Nanobody design against a CGGC domain protein

The target is a CGGC domain protein from Eubacteriales, and the sequence used here may be just one domain of it. The binder is a nanobody (VHH) of 112 residues. Every structure below is a computed model, and every statement about binding rests on a prediction of interface quality, with nothing measured.

Target sequence: MEKEIKKIAILHCKKSGRVCTGAACFRAFYDRKKSFEQYEGQPVELSAYFDCNGCEADKLNDPGFTEKLERMKEEHVDRIHIGKCCLARCEQLNQMKEAMDRVGLSYVEGTH

Starting design: EVQLVESGGGLVQAGGSLRLSCVASGIIESFEDVAWYRQPPGNERDWVATIFLGEEDYADSVKGRFTVSRDNAKNTLYLQMNSLEPEDTATYYCWDIDNDIWGQGTLVTVSS

A model of the two together, with the target as the first chain:
Amino acid sequence: MEKEIKKIAILHCKKSGRVCTGAACFRAFYDRKKSFEQYEGQPVELSAYFDCNGCEADKLNDPGFTEKLERMKEEHVDRIHIGKCCLARCEQLNQMKEAMDRVGLSYVEGTH
Amino acid sequence: EVQLVESGGGLVQAGGSLRLSCVASGIIESFEDVAWYRQPPGNERDWVATIFLGEEDYADSVKGRFTVSRDNAKNTLYLQMNSLEPEDTATYYCWDIDNDIWGQGTLVTVSS
Repeated sequence: MEKEIKKIAILHCKKSGRVCTGAACFRAFYDRKKSFEQYEGQPVELSAYFDCNGCEADKLNDPGFTEKLERMKEEHVDRIHIGKCCLARCEQLNQMKEAMDRVGLSYVEGTH
Repeated sequence: EVQLVESGGGLVQAGGSLRLSCVASGIIESFEDVAWYRQPPGNERDWVATIFLGEEDYADSVKGRFTVSRDNAKNTLYLQMNSLEPEDTATYYCWDIDNDIWGQGTLVTVSS
């Protein structure tokens, strides 16, 4: 049985945020392109766009990152789209995925 | 259609150097956001180095030893690997981030 997706969030790399506005992620979402194609014809809410808090802390031991994930769960975010900026340069991608698993949040890789 | 072809892999003794190339073939509009990943035998793919949004970035394990660079006129991505260690043994993959295209990989074996 497919889970009905009503709310999603986008995780982006804090380092890339120095030069990235997020515009491509939002455009892809509104146009239902790439990883968002699965939502074509569906009233899905993009409820959050959040960063990873940076690279200094282990993402499995980052209370702030864990807090963001717990808040997403409480707000009923159904799926986190892990931005290409994280896929492109984040050494802790697997740790972030594990942190999402521990909280019970679904995720998919990629945005635009 | 765009295809990525890695080359330059081979057998090298510890302490040695190799230069990997990744050539994009076909009609390509952009080869700006690009990365190297590697997959050690029996393990998951690990991020190695990236040029993303005009910035170079490296995994901690390769900083100071590996250098990523790009020749936009030739649509070629390079990875200069110096001071190679047995732990660098892996299949190295090129990733065109914008088009989400991976190469076939080139094997690097570092013997002691």

Residues are numbered sequentially along each chain, without an antibody numbering scheme. The starting design sits against a short helical stretch of the target, around K84 to A88, and the loop that follows. Framework residues Y37 and W47 hydrogen bond to the backbone of target L87 and A88 respectively, and framework D60 makes a backbone hydrogen bond to target E91, although this brings like charges close together. In CDR2, T50 and F52 rest against target A88, L53 touches V19, E55 forms salt bridges with R18 and R89, and D57 does so with K15 and R89. In CDR3, W95 covers target L87 and A88, while I97 meets K84 and A88.

Each mutant is made from the best design so far, called the baseline, and compared with it. Edits always refer to binder residues.

1. The edit D98W, in CDR3, is predicted to bind worse. The original aspartate only grazes target K84, and with tryptophan the model no longer places the binder with confidence. There are no reliable new contacts to inspect, but one possibility is that a large indole ring is hard to accommodate here. The starting design remains the baseline.

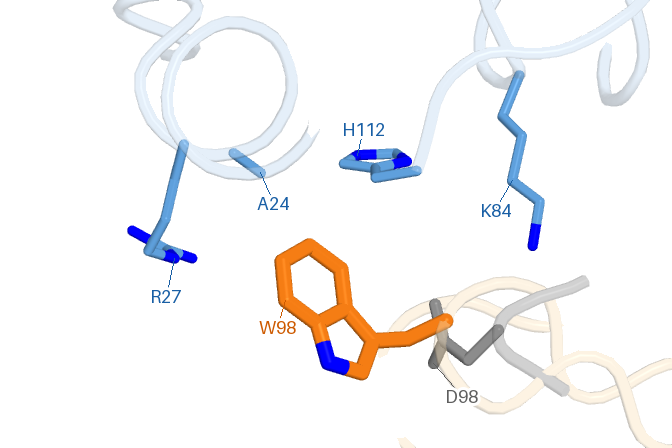
The edit D98W near target A24, R27, K84 and H112, with the old side chain in gray, the new one in orange and target residues in blue. Only one of the repeated predictions is pictured each time, with dashes for its possible hydrogen bonds; the text goes by what most predictions agree on, which may be fewer bonds.

2. The mutant with T50V and D57N, both in CDR2, scores below the baseline. T50 hydrogen bonds to the backbone of target A88 and touches A88 and R89, while D57 pairs with K15 and R89. Valine keeps the shape of threonine without its hydroxyl, and asparagine keeps the shape of aspartate without its charge. The modelled complex becomes uncertain, and either loss could be responsible. Neither edit is kept.

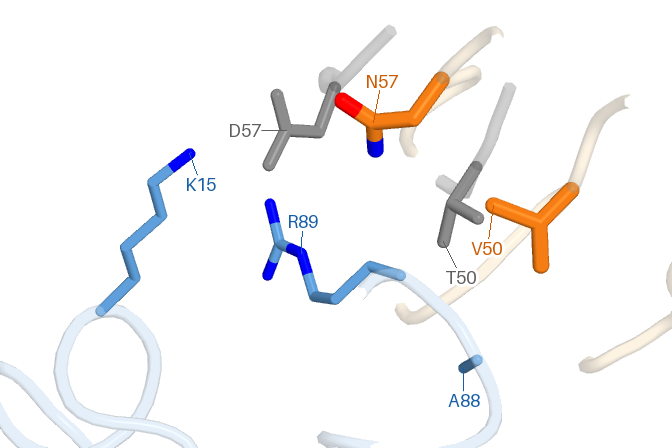
The edits T50V and D57N, with target K15, A88 and R89.

3. With W95R in CDR3, the nanobody is predicted to bind better. The tryptophan lies against target L87 and A88, whereas the arginine forms a salt bridge with E109, on a target strand. Other contacts shift too: binder D33 gains a salt bridge with target K84, and binder R45 a backbone hydrogen bond to N94. Binder T50 loses its hydrogen bond to A88, and L53 leaves V19. A long, positive side chain suits an acidic partner, and the new pairing, together with this resettling, probably explains the gain. W95R enters the baseline.

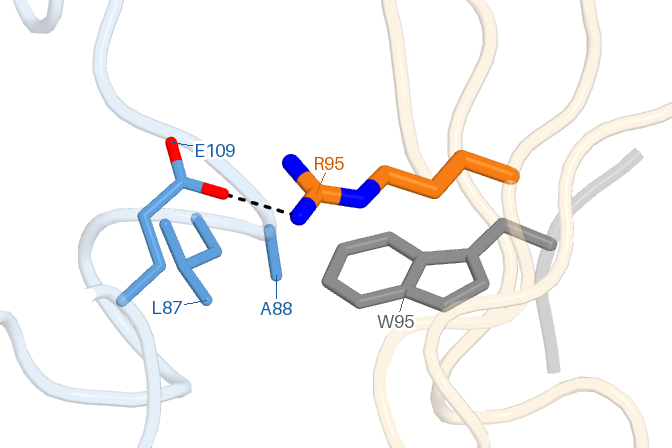
The edit W95R, with target L87, A88 and E109.

4. Together, F52Q and D57S in CDR2 are predicted to be harmful. In the baseline, the F52 ring lies across target C85, A88 and R89, and D57 forms salt bridges with K15 and R89. Glutamine lacks the flat nonpolar face and serine lacks the charge. No dependable binding arrangement emerges, and the two effects cannot be separated. The baseline stands.

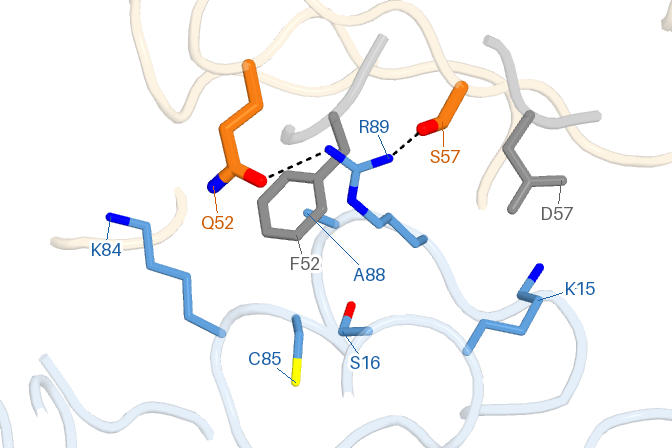
The edits F52Q and D57S, with target K15, S16, K84, C85, A88 and R89.

5. Combining F52Y in CDR2 with D98G in CDR3 gives a mutant that scores above the baseline. Tyrosine keeps the ring's contacts with target C85, A88 and R89 and also reaches K84. Glycine gives up the salt bridge that D98 has by now formed with K84, and only brushes target K34, K84 and H112. Next door, binder N99 gains a hydrogen bond to K34, while T50 and D57 settle against A88 and R89 respectively. The ring's wider reach may help, as may the freedom glycine gives the loop, but neither edit is tested alone. Both are carried forward.

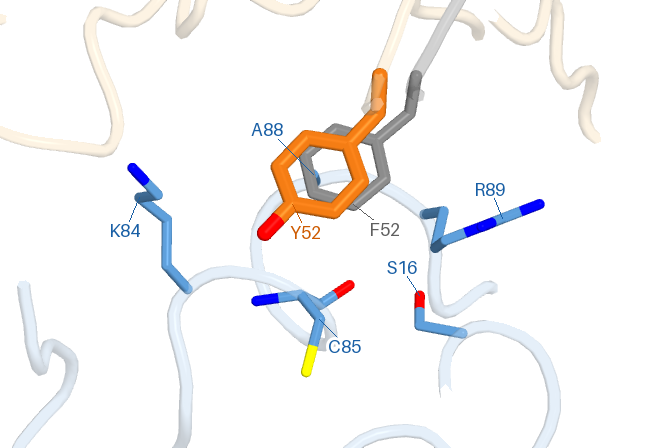
The edit F52Y, with target S16, K84, C85, A88 and R89.

6. The pair E29G, in CDR1, and D57T, in CDR2, is predicted to bind far worse. Binder E29 forms a salt bridge with target K34, and D57 pairs with K15 and R89. Both negative charges disappear at once, and the binder's placement becomes unreliable. Losing those attractions is a plausible cause, though glycine may also loosen CDR1, and the blame cannot be assigned to one position. Both edits are dropped.

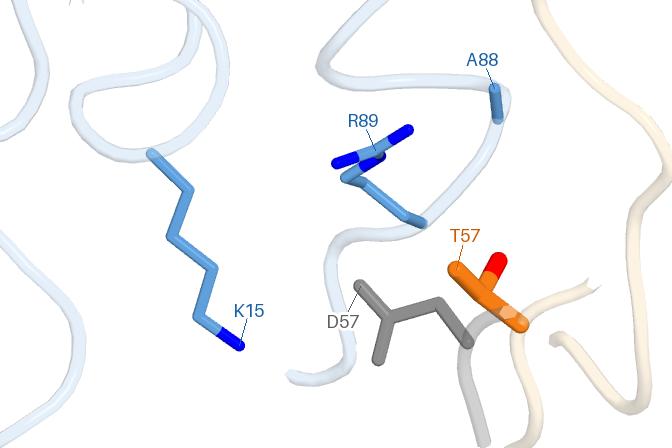
The edit D57T, with target K15, A88 and R89.

7. The CDR3 edit I97V scores far below the baseline. Isoleucine nestles against target K84, L87 and A88, and with valine the model finds no convincing fit. The two side chains differ by a single methylene group, so this patch appears to need the full reach of isoleucine. A chemically conservative edit can be costly in the middle of an interface. I97 stays.

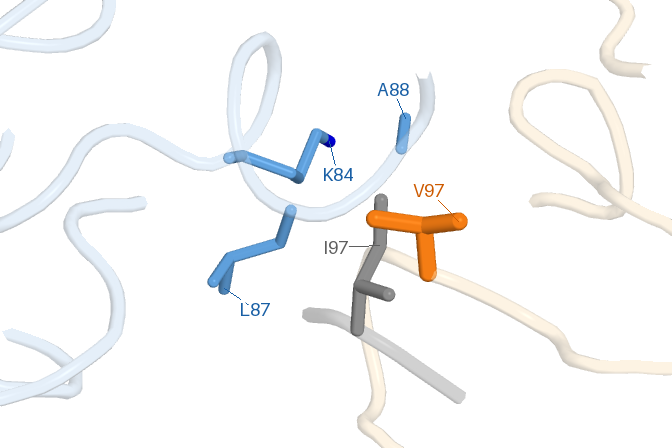
The edit I97V, with target K84, L87 and A88.

8. D100I, also in CDR3, is predicted to be helpful. The aspartate sits close to target E109, negative charge beside negative charge. Isoleucine removes that pairing and rests against target G110, where the absence of a side chain leaves the backbone accessible. Relief of repulsion and the new nonpolar contact probably both contribute. This mutant becomes the baseline.

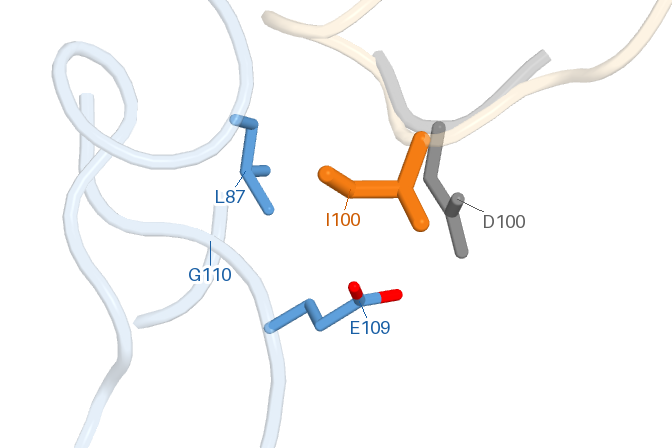
The edit D100I, with target L87, E109 and G110.

9. With D33F in CDR1 and A59V in CDR2, the design is predicted to bind far worse. Phenylalanine still touches target K84 but cannot make the aspartate's salt bridge. Valine touches target E91 just as alanine does, and binder T50 picks up a contact with R89. The lost salt bridge is the most visible explanation, although the bulkier, branched residue at 59 could also matter. The baseline is unchanged.

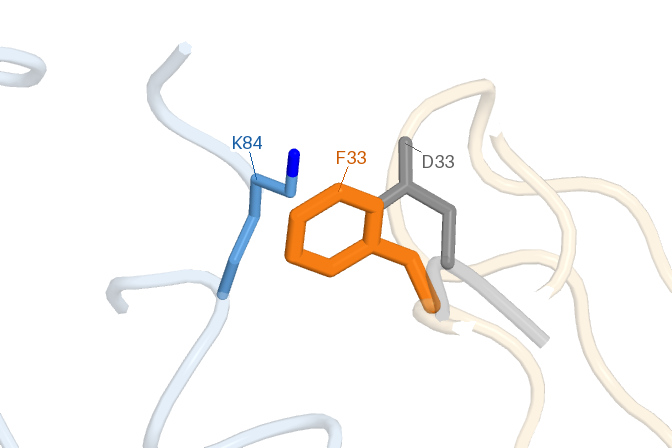
The edit D33F, with target K84.

10. The mutant carrying A59T in CDR2 and G98M in CDR3 falls far below the baseline. A59 lies against target E91, and G98 skims K34, K84 and H112. Both edits add bulk, and the model can no longer say with confidence how the binder sits. Crowding at either site, or a less flexible CDR3, might be the cause. Neither edit is retained.

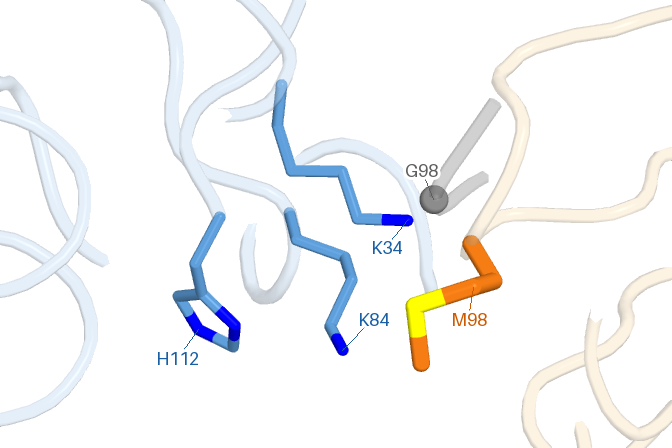
The edit G98M, with target K34, K84 and H112.

11. On its own, G98Q is predicted to be very harmful. Glutamine makes only glancing contact with target K34 and K84, so it adds little over glycine. Its neighbors change more: binder N99 loses its hydrogen bond to K34, and I100 moves from G110 to L87. Binder T50 regains its hydrogen bond to A88, evidently without compensating. Glycine seems to permit a loop shape that positions the next residues well, which would also fit the results with tryptophan and methionine. G98 is kept.

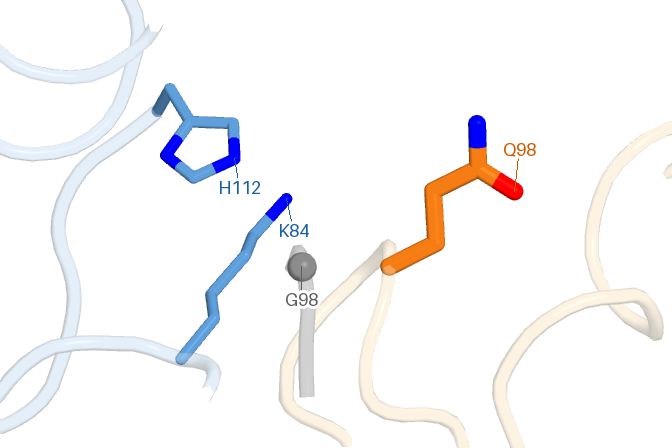
The edit G98Q, with target K84 and H112.

12. The CDR2 edits T50S and D57W give a mutant that is predicted to bind better. Serine keeps threonine's contact with target A88 and adds a hydrogen bond to its backbone. Tryptophan stays against R89 but gives up the aspartate's salt bridges with K15 and R89, and binder E55 also loses its bridge to R89. An indole can lie along an arginine side chain and attract its positive charge, which may repay those losses in a way that asparagine, serine and threonine cannot. Since the edits come together, the credit belongs to the pair, and both join the baseline.

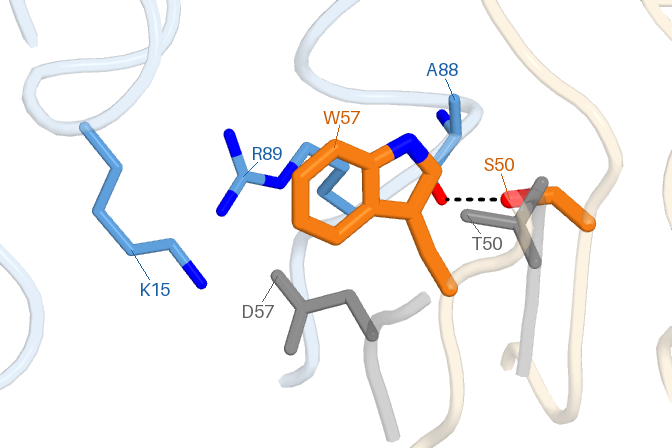
The edits D57W and T50S, with target K15, A88 and R89.

13. R95Y, in CDR3, is predicted to be harmless, scoring about level with the baseline. Tyrosine replaces the salt bridge to target E109 with a hydrogen bond, and its ring touches L87. This suggests that a positive charge is dispensable if the side chain can still reach E109 and bond to it. With no clear gain, the baseline keeps R95.

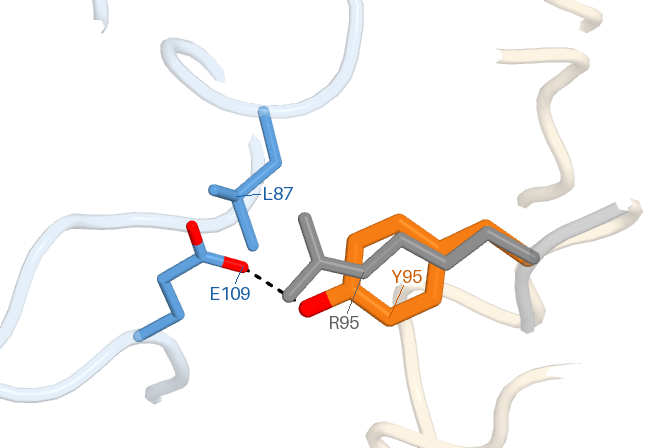
The edit R95Y, with target L87 and E109.

14. R95N is predicted to bind worse. The salt bridge to target E109 is lost, and asparagine holds no lasting contact with the target. Binder N99 also lets go of K34, and I100 of G110. Asparagine is polar but probably too short to reach E109, and without that anchor the rest of CDR3 appears to slip. R95 remains.

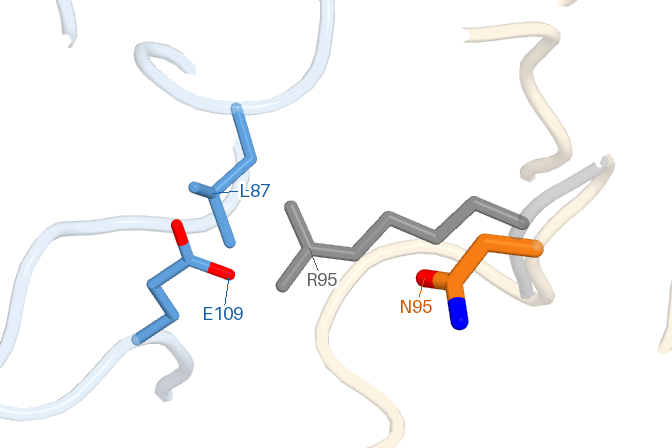
The edit R95N, with target L87 and E109.

15. The mutant with W57D in CDR2 and N99E in CDR3 scores below the baseline. The restored aspartate touches target R89 and forms a salt bridge with it, as binder E55 again does. Glutamate at 99 turns the hydrogen bond with target K34 into a salt bridge. These contacts look favorable and do not explain the result. Exposed charge pairs often gain little once the cost of shedding water is paid, and the indole's broad surface may be missed, but neither edit is isolated. Both are discarded.

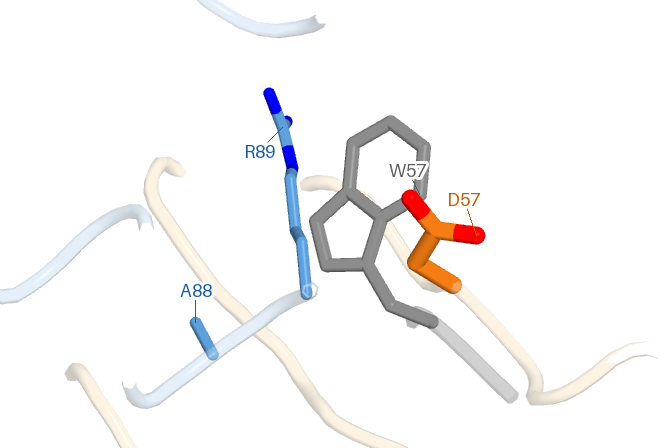
The edit W57D, with target A88 and R89.

16. A59S, in CDR2, is predicted to make little difference. Serine rests against target E91 as alanine does, and its hydroxyl makes no new bond. The position seems to accept either small residue, and the baseline keeps A59.

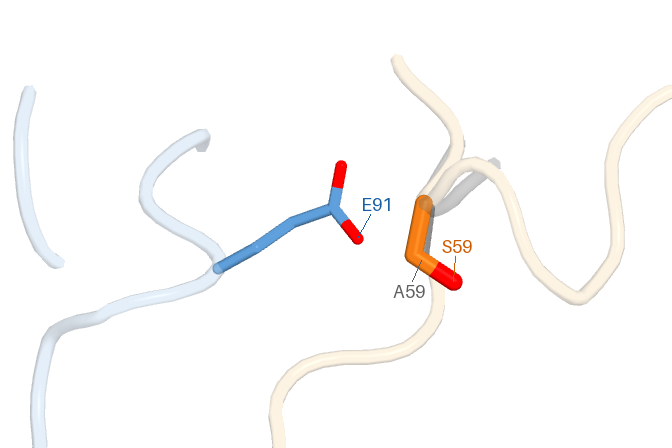
The edit A59S, with target E91.

The best design overall is mutant 12, which carries T50S, F52Y, D57W, W95R, D98G and D100I. It is predicted to bind far better than the starting design, and its interface is modelled with confidence.

Final design: EVQLVESGGGLVQAGGSLRLSCVASGIIESFEDVAWYRQPPGNERDWVASIYLGEEWYADSVKGRFTVSRDNAKNTLYLQMNSLEPEDTATYYCRDIGNIIWGQGTLVTVSS

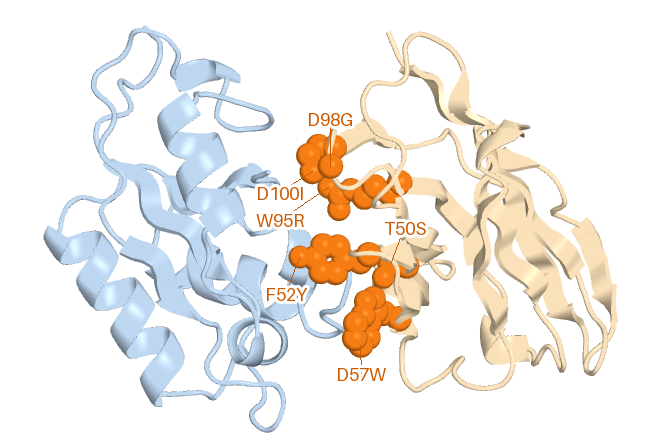
The whole final complex, with the target in pale blue, the binder in pale orange and the side chains that differ from the start as orange spheres.

Against this target, the predictions favor close coverage of the stretch from K84 to R89. Binder I97 supplies a full-length nonpolar side chain against K84, L87 and A88, and the aromatic Y52 spans K84, C85, A88 and R89. The small hydroxyl of S50 and the large ring of W57 are favored as a pair, meeting A88 and R89 respectively. Framework Y37 and W47 hydrogen bond to the target backbone, and binder residues 44 to 46 meet N94, though no edit tests these contacts.

Around that center, the predictions favor a long hydrogen bond donor at binder position 95, arginine or tyrosine, to reach target E109. They favor glycine at 98, with N99 facing target K34, and a nonpolar residue at 100 against G110. An acidic residue at 33 to pair with target K84 and a small residue at 59 beside E91 also look worth keeping, though the evidence against alternatives comes from paired edits. The things to avoid are shortening 95 or 97, adding bulk at 98, placing a negative charge at 100 beside E109, and assuming that extra salt bridges will improve predicted binding.